The target is a GIY-YIG domain-containing protein from Planctobacterium marinum.

Target sequence: MVAKTLMWFVYLLRVQQSQALYCGISNDLEARIASHRKGTGAKYLRNKPFELVWFMALEGRSLASKYEYQIKRLPKKEKERLVQNAPHPVHFDFSDQQ

Starting minibinder sequence: QPESFPYNPKPGPYVLALSVNSPVGRKIAKFVLELQRIAKDSADVEEFRREAEKAKEKTKERFKDDENYDRIIRAYEVFAEFFIRVLERAEQ

Computed backbone of the complex, before any changes:
Amino acid sequence: MVAKTLMWFVYLLRVQQSQALYCGISNDLEARIASHRKGTGAKYLRNKPFELVWFMALEGRSLASKYEYQIKRLPKKEKERLVQNAPHPVHFDFSDQQ
Amino acid sequence: QPESFPYNPKPGPYVLALSVNSPVGRKIAKFVLELQRIAKDSADVEEFRREAEKAKEKTKERFKDDENYDRIIRAYEVFAEFFIRVLERAEQ
């Protein structure tokens, strides 16, 4: 129960047709993705096939919101670089203006 | 490869990122979601440890013939340790 409120995810979804990258946060990533798929999540994602292509696990909503803000401001080219990184856990640090 | 966790040379809370844009990344993502379910269902960190260890043994059997076995198991260990640290801080 306590971990539910502290463990947060920042994630990227790739919209299949447009290839756009959607960024969001959640403390229950599986449930959030399910809500997007059935149309009860973000309006932008309704009726649009998408795939999870990147996520970051971190402690706390405040930190998740900070990283969400930073990632949303990235040019698409830079978001794509996050997605193309090697598939192994790494510490990720966007501290101060990256 | 023992090069990954913790990788944080800078001050601040630890965060772990993962690209899911590959077959091995997708396999890792599935058990990270399972670890989140275990954490949600566990009453305390001790129960999480027990359930995560059971899930690790299932993961080992599932991927025993996978060419990326070592990477998959090491990633499991890294994410499980991260969850444990978060849970331990929450209980203090």

All structures and changes in binding described here are computed predictions, not measurements.

## Candidate 1: position 87

Leu87Tyr is likely a wash for predicted binding. Leucine and tyrosine both rest against target Ala3 from the binder's third helix, so the larger ring finds no new partner. The binder shifts, gaining a backbone hydrogen bond from its Tyr14 to target Glu59 while its Lys40 stops packing against target Lys4. Leu87 stays.

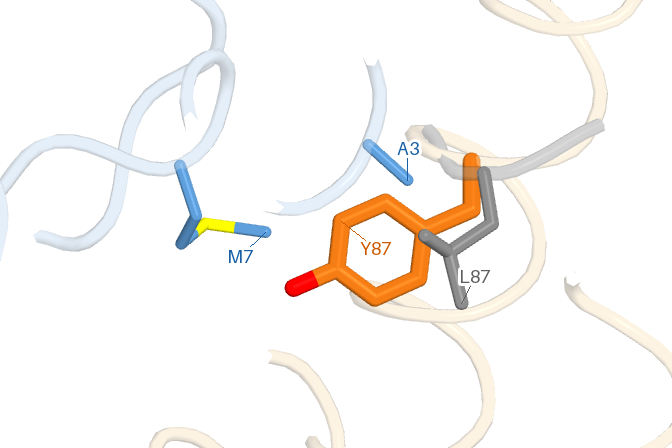
Leu87Tyr near target Ala3 and Met7, with the old side chain in gray, the new one in orange and target residues in blue. The close-ups each come from a single predicted structure, whose polar contacts are dashed; the text counts only contacts that most of the models share.

## Candidate 2: positions 19, 32 and 39

Together, Ser19Trp, Val32Trp and Ala39Met sharply lower predicted affinity. Before the change, Ser19 on the binder's first strand hydrogen-bonds to the backbone of target Val83. On the first helix, Val32 touches target Phe9 and Phe55, and Ala39 has no steady partner. The mutant cannot be placed reliably on the target, perhaps because two tryptophans crowd sites that held small residues. All three mutations are dropped.

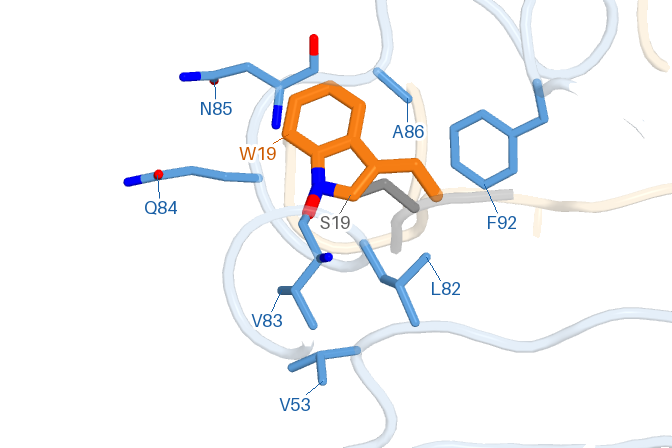
Ser19Trp beside target Val83, Gln84 and Ala86.

## Candidate 3: position 37

The binder with Arg37Phe is a weaker predicted hit than the best design so far. Arg37, on the first helix, forms a salt bridge with target Glu30. Phenylalanine cannot pair with that charge and finds no lasting contact, which probably explains the decline. Binder Gln36 also stops packing against target Asp28. Arg37 stays.

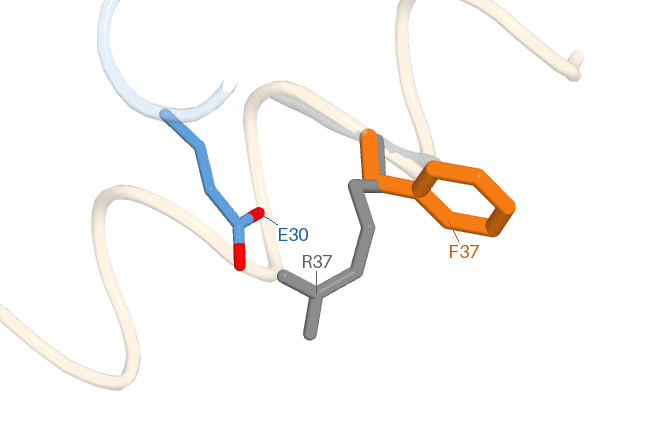
Arg37Phe with target Glu30.

## Candidate 4: position 15

Applied to this binder, Val15Arg is predicted to benefit binding. On the first strand, valine touches target Met56 and Leu58. Arginine keeps Met56 and exchanges Leu58 for Tyr67, while neighboring binder Tyr14 gains a backbone hydrogen bond to target Glu59. A long side chain with a charged tip plausibly suits a site where it can lie along methionine and reach an aromatic ring. This becomes the best design so far.

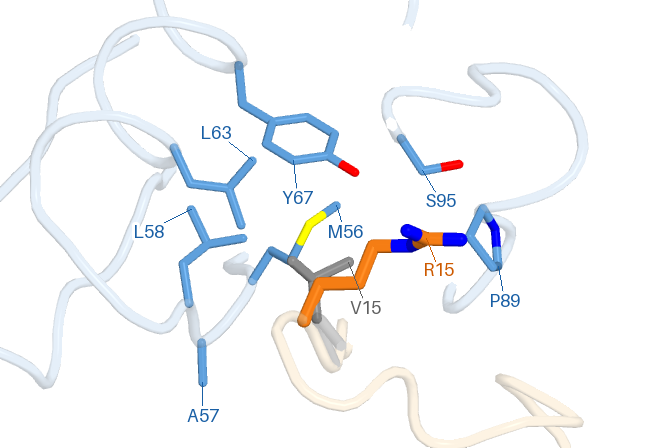
Val15Arg among target Met56, Leu58 and Tyr67.

## Candidate 5: positions 15, 41 and 83

The combination of Arg15Gln, Asp41Met and Phe83Met is likely a setback for predicted binding. Gln15 returns to target Met56 and Leu58, giving up Tyr67. Binder position 41 makes no steady contact with either side chain, and Met83 touches target Met7 as phenylalanine does. Packing is also lost between binder Gln36 and target Asp28, and between binder Phe79 and target Phe55. The cost cannot be assigned to one mutation, and none is kept.

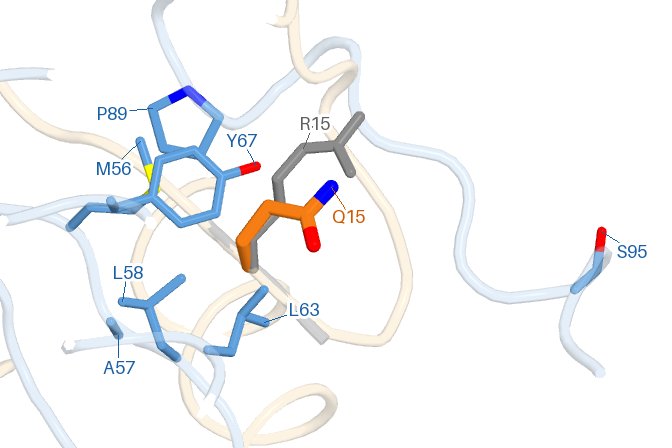
Arg15Gln among target Met56, Leu58 and Tyr67.

## Candidate 6: position 8

Asn8Ser leaves predicted affinity about the same. In this pose, neither side chain on the binder's N-terminal loop engages the target consistently. A salt bridge appears between binder Arg15 and target Asp93, without a clear benefit. Asn8 stays.

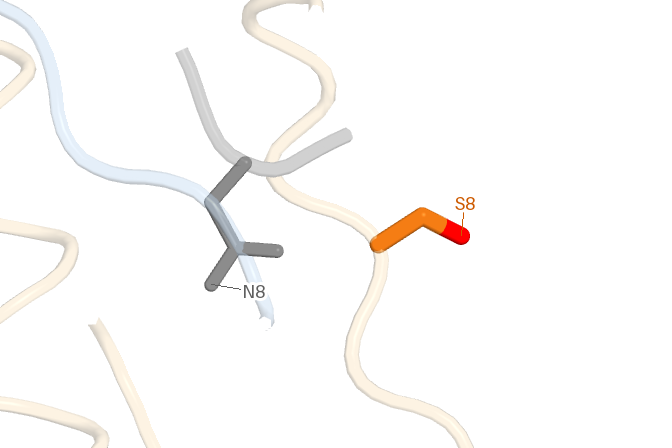
Asn8Ser, with the old binder laid onto the new pose and no target residue close enough to draw.

## Candidate 7: positions 18, 86 and 87

With Leu18Phe, Val86His and Leu87Tyr, the binder is a far weaker predicted hit than the best design so far. Phe18 keeps the strand's backbone bond and packing with target Phe55, and adds target Pro89 and Phe92. His86 retains target Met7 and Glu59 but loses Leu6, while Tyr87 still meets target Ala3.

The binder shifts, making some new contacts but pulling its Ala29 off target Phe55 and its Phe82 off target Leu58. Leu87Tyr alone is neutral in the starting design, so suspicion falls on the added bulk at 18 or the polar ring at 86. The set is dropped.

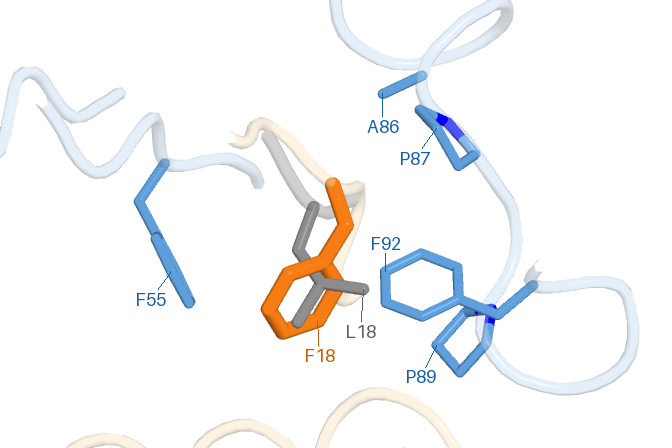
Leu18Phe with target Phe55, Pro89 and Phe92.

## Candidate 8: position 41

Asp41Glu is predicted to be neutral for binding. It lengthens an acidic side chain on the first helix that has no steady partner before or after. Elsewhere, gains such as binder Leu16 and Val78 touching target Phe92 come with lost packing between binder Arg89 and target Glu59. Asp41 stays.

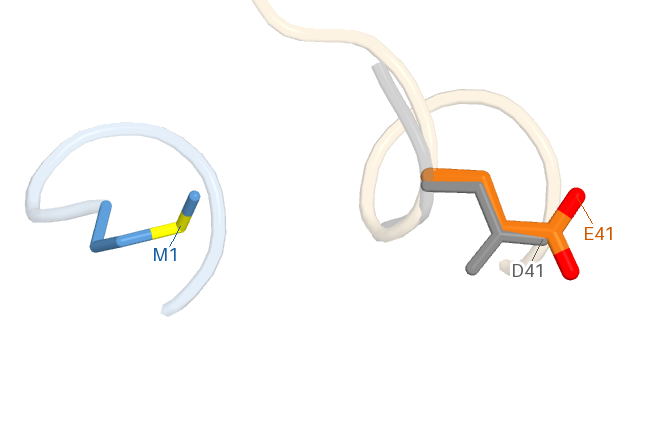
Asp41Glu with target Met1.

## Candidate 9: position 83

Phe83Ile is likely a step backward in predicted affinity. Both residues touch target Met7 from the third helix, but with isoleucine, binder Val32 loses target Phe9 and binder Val86 loses Met7. New contacts with target Met1 and Phe94 do not appear to compensate. The phenyl ring may hold this hydrophobic cluster together, which also fits the decline in the candidate containing Phe83Met. Phe83 stays.

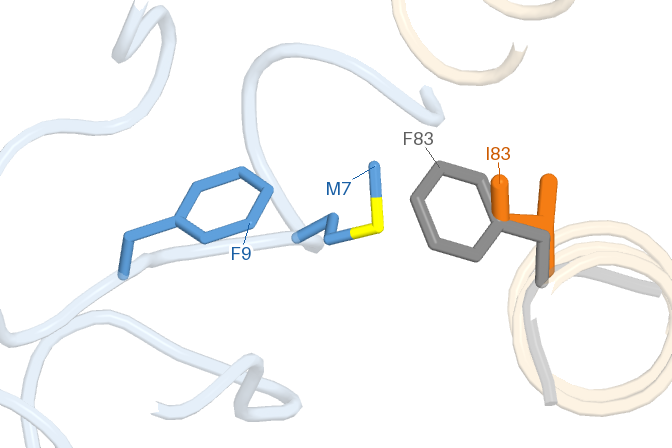
Phe83Ile with target Met7 and Phe9.

## Candidate 10: positions 18, 29 and 32

Leu18Thr, Ala29Gln and Val32Thr together greatly reduce predicted affinity. All three original residues pack against target Phe55, one from the first strand and two from the first helix. With the replacements, no dependable binding arrangement emerges. Surrounding an aromatic ring with polar groups probably undermines its burial, though the individual effects are unknown. None is kept.

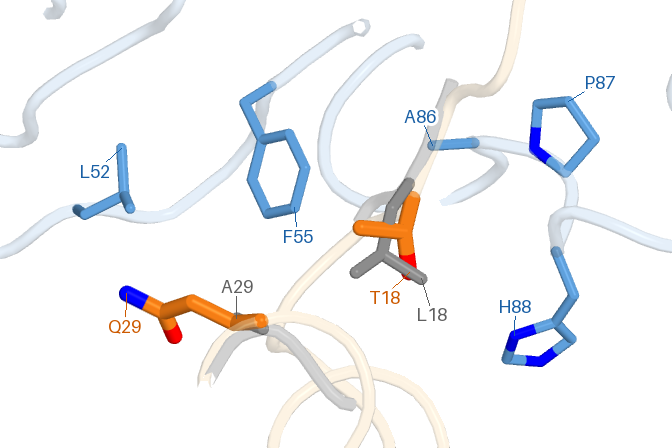
Leu18Thr and Ala29Gln near target Leu52, Phe55 and Pro87.

## Candidate 11: position 15

The Arg15Ile binder is a weaker predicted hit than the best design so far. Isoleucine keeps target Met56 and Tyr67 and adds Leu58 and Leu63, but binder Tyr14 loses its backbone bond to target Glu59. Reaching Tyr67 is apparently not enough. Valine and isoleucine both trail arginine, suggesting that its length, flexibility or charge matters more than extra hydrophobic contact. Arg15 stays.

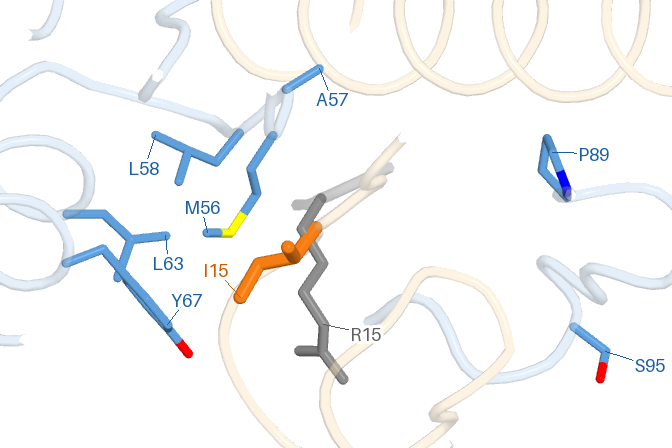
Arg15Ile among target Met56, Leu58, Leu63 and Tyr67.

## Candidate 12: position 43

Ala43Val is predicted to make little difference to binding. This binder loop position only grazes target Met1 with either side chain, so the added methyl groups have little to bury against. Binder Arg15 picks up a contact with target Asp93, again without a clear gain. Ala43 stays.

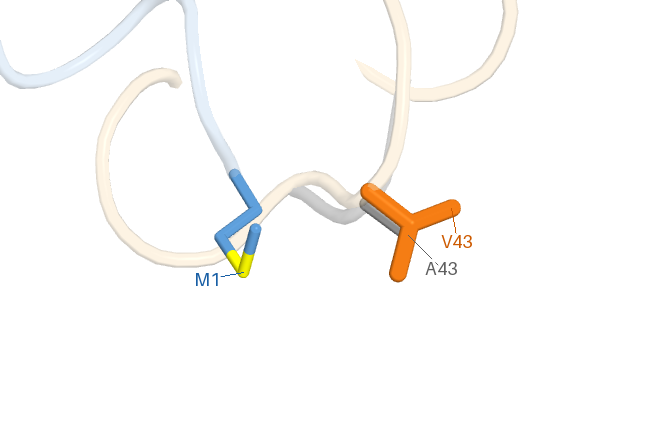
Ala43Val with target Met1.

## Candidate 13: positions 36, 40 and 79

Combining Gln36Phe, Lys40Arg and Phe79Trp is likely an improvement in predicted binding. On the first helix, Phe36 gives up glutamine's hydrogen bonds to the backbone of target Asn27 and Leu29, keeps target Phe9 and Asp28, and adds Met7. Arg40 preserves the salt bridge to target Asp28, loses packing on Lys4 and gains a backbone bond to Met1. On the third helix, Trp79 spans target Phe55 and Ala57, where phenylalanine touches only Phe55.

The pose shifts, and binder Asn8 now hydrogen-bonds to target Trp54 and the backbone of Leu82. Binder Val32, Phe82 and Val86 let go of target Phe9, Leu58 and Glu59, respectively. Broader aromatic coverage of the target's strands may explain the gain, but no mutation is isolated. All three carry forward in the new best design so far.

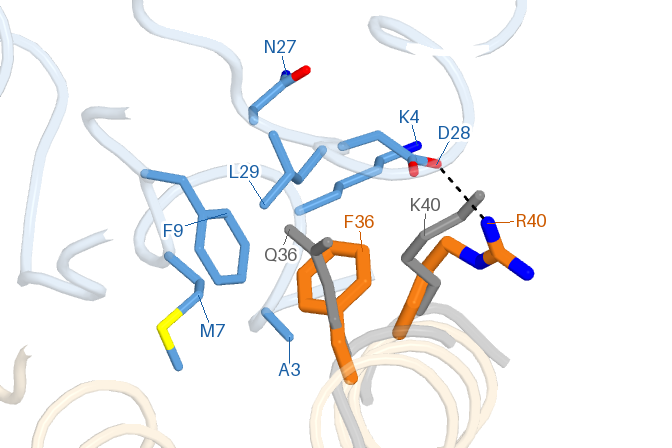
Gln36Phe and Lys40Arg near target Met7, Phe9 and Asp28.

## Candidate 14: positions 20, 21 and 32

Val20Phe, Asn21Tyr and Val32Tyr together bring a large drop in predicted affinity. In the loop after the first strand, Phe20 keeps valine's contacts with target Leu52, Val53 and Phe55. Tyr21 keeps target Val83 and exchanges Val53 for Gln84, while Tyr32 adds target Phe9 to its Phe55 contact. The binder moves, however, and its Asn8 loses both hydrogen bonds. The three rings may be too bulky for the previous fit, and they are dropped.

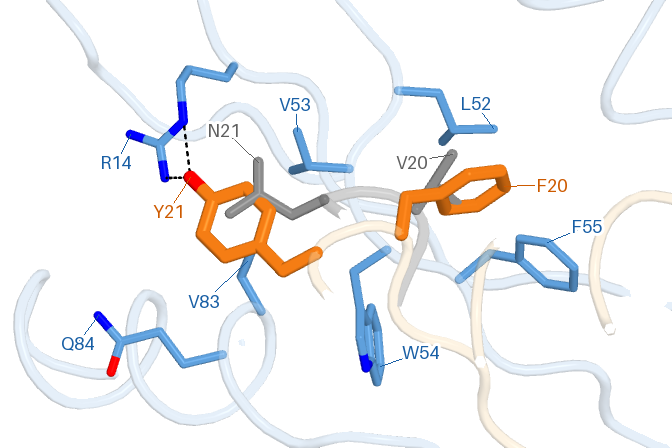
Val20Phe and Asn21Tyr near target Leu52, Val53, Phe55 and Val83.

## Candidate 15: positions 5, 36 and 87

Carrying Phe5Leu, Phe36Leu and Leu87Ala, the binder is a weaker predicted hit than the best design so far. In the N-terminal loop, Leu5 adds target Gln70 and Leu74 to Tyr67 and Ile71, and nearby binder residues also gain contacts. However, Leu36 retains only target Phe9, losing Met7 and Asp28, and Ala87 no longer holds target Ala3. Thinner packing near the target's N-terminus may outweigh the loop's gains. None is kept.

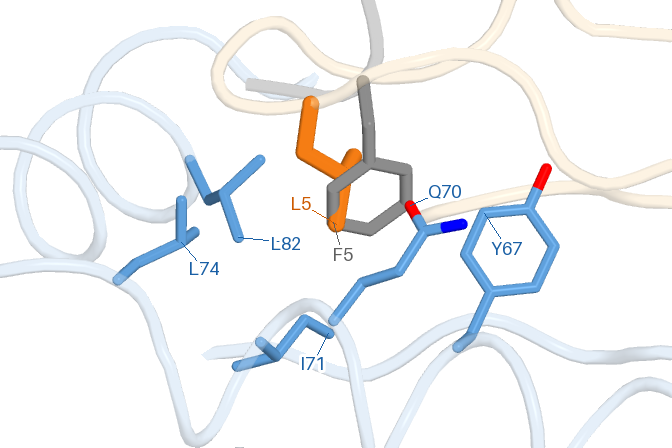
Phe5Leu among target Tyr67, Gln70, Ile71 and Leu74.

## Candidate 16: positions 16, 33 and 39

Applied together, Leu16Asn, Leu33Lys and Ala39Glu are predicted to be highly detrimental to binding. Leu16 pairs its backbone with target Ala57 and packs against target Pro89. On the first helix, Leu33 meets target Leu29, and Ala39 only brushes target Ala3. The mutant has no trustworthy placement, plausibly because polar or charged groups replace two hydrophobic contacts. The set is dropped.

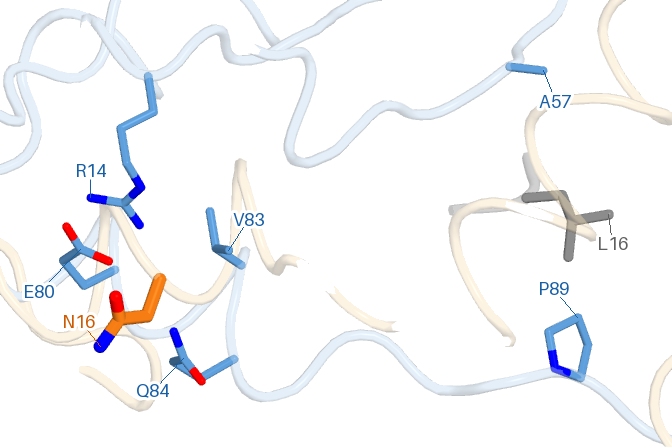
Leu16Asn near target Ala57 and Pro89, with the variant laid onto the earlier design's pose.

## The final design

The best design overall is candidate 13, carrying Val15Arg, Gln36Phe, Lys40Arg and Phe79Trp. It is predicted to bind far better than the starting design, and its interface is modelled with confidence.

Final sequence: QPESFPYNPKPGPYRLALSVNSPVGRKIAKFVLELFRIARDSADVEEFRREAEKAKEKTKERFKDDENYDRIIRAYEVWAEFFIRVLERAEQ

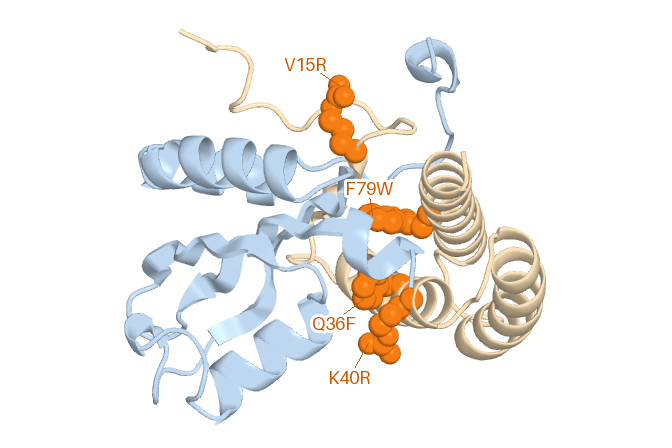
The final complex, with the target in pale blue, the binder in pale orange and side chains that differ from the start as orange spheres.

## What this target wants

The predictions favor a binder whose Leu16, Leu18 and Val20 pair their backbones with target Ala57, Phe55 and Val53. Around target Phe55, they favor compact hydrophobic side chains at binder positions 18, 20, 29 and 32. Larger aromatics suit binder positions 36, 79 and 83, covering target Met7, Phe9, Phe55 and Ala57, although only Phe83 is tested alone.

Arginine is preferred at binder position 15, against target Met56 and Tyr67. Positive charges at binder positions 37, 40 and 89 pair with target Glu30, Asp28 and Glu59, with the clearest evidence at 37. Conservative changes at binder positions 41 and 43 offer little. Asn8 tolerates serine in the earlier pose but supplies hydrogen bonds in the final one.

The predictions disfavor bulky or polar replacements around target Phe55, and polar ones at binder positions 16 and 33, though these lessons come from grouped mutations. Extra contacts alone are a poor guide, especially when the rest of the binder moves to accommodate them.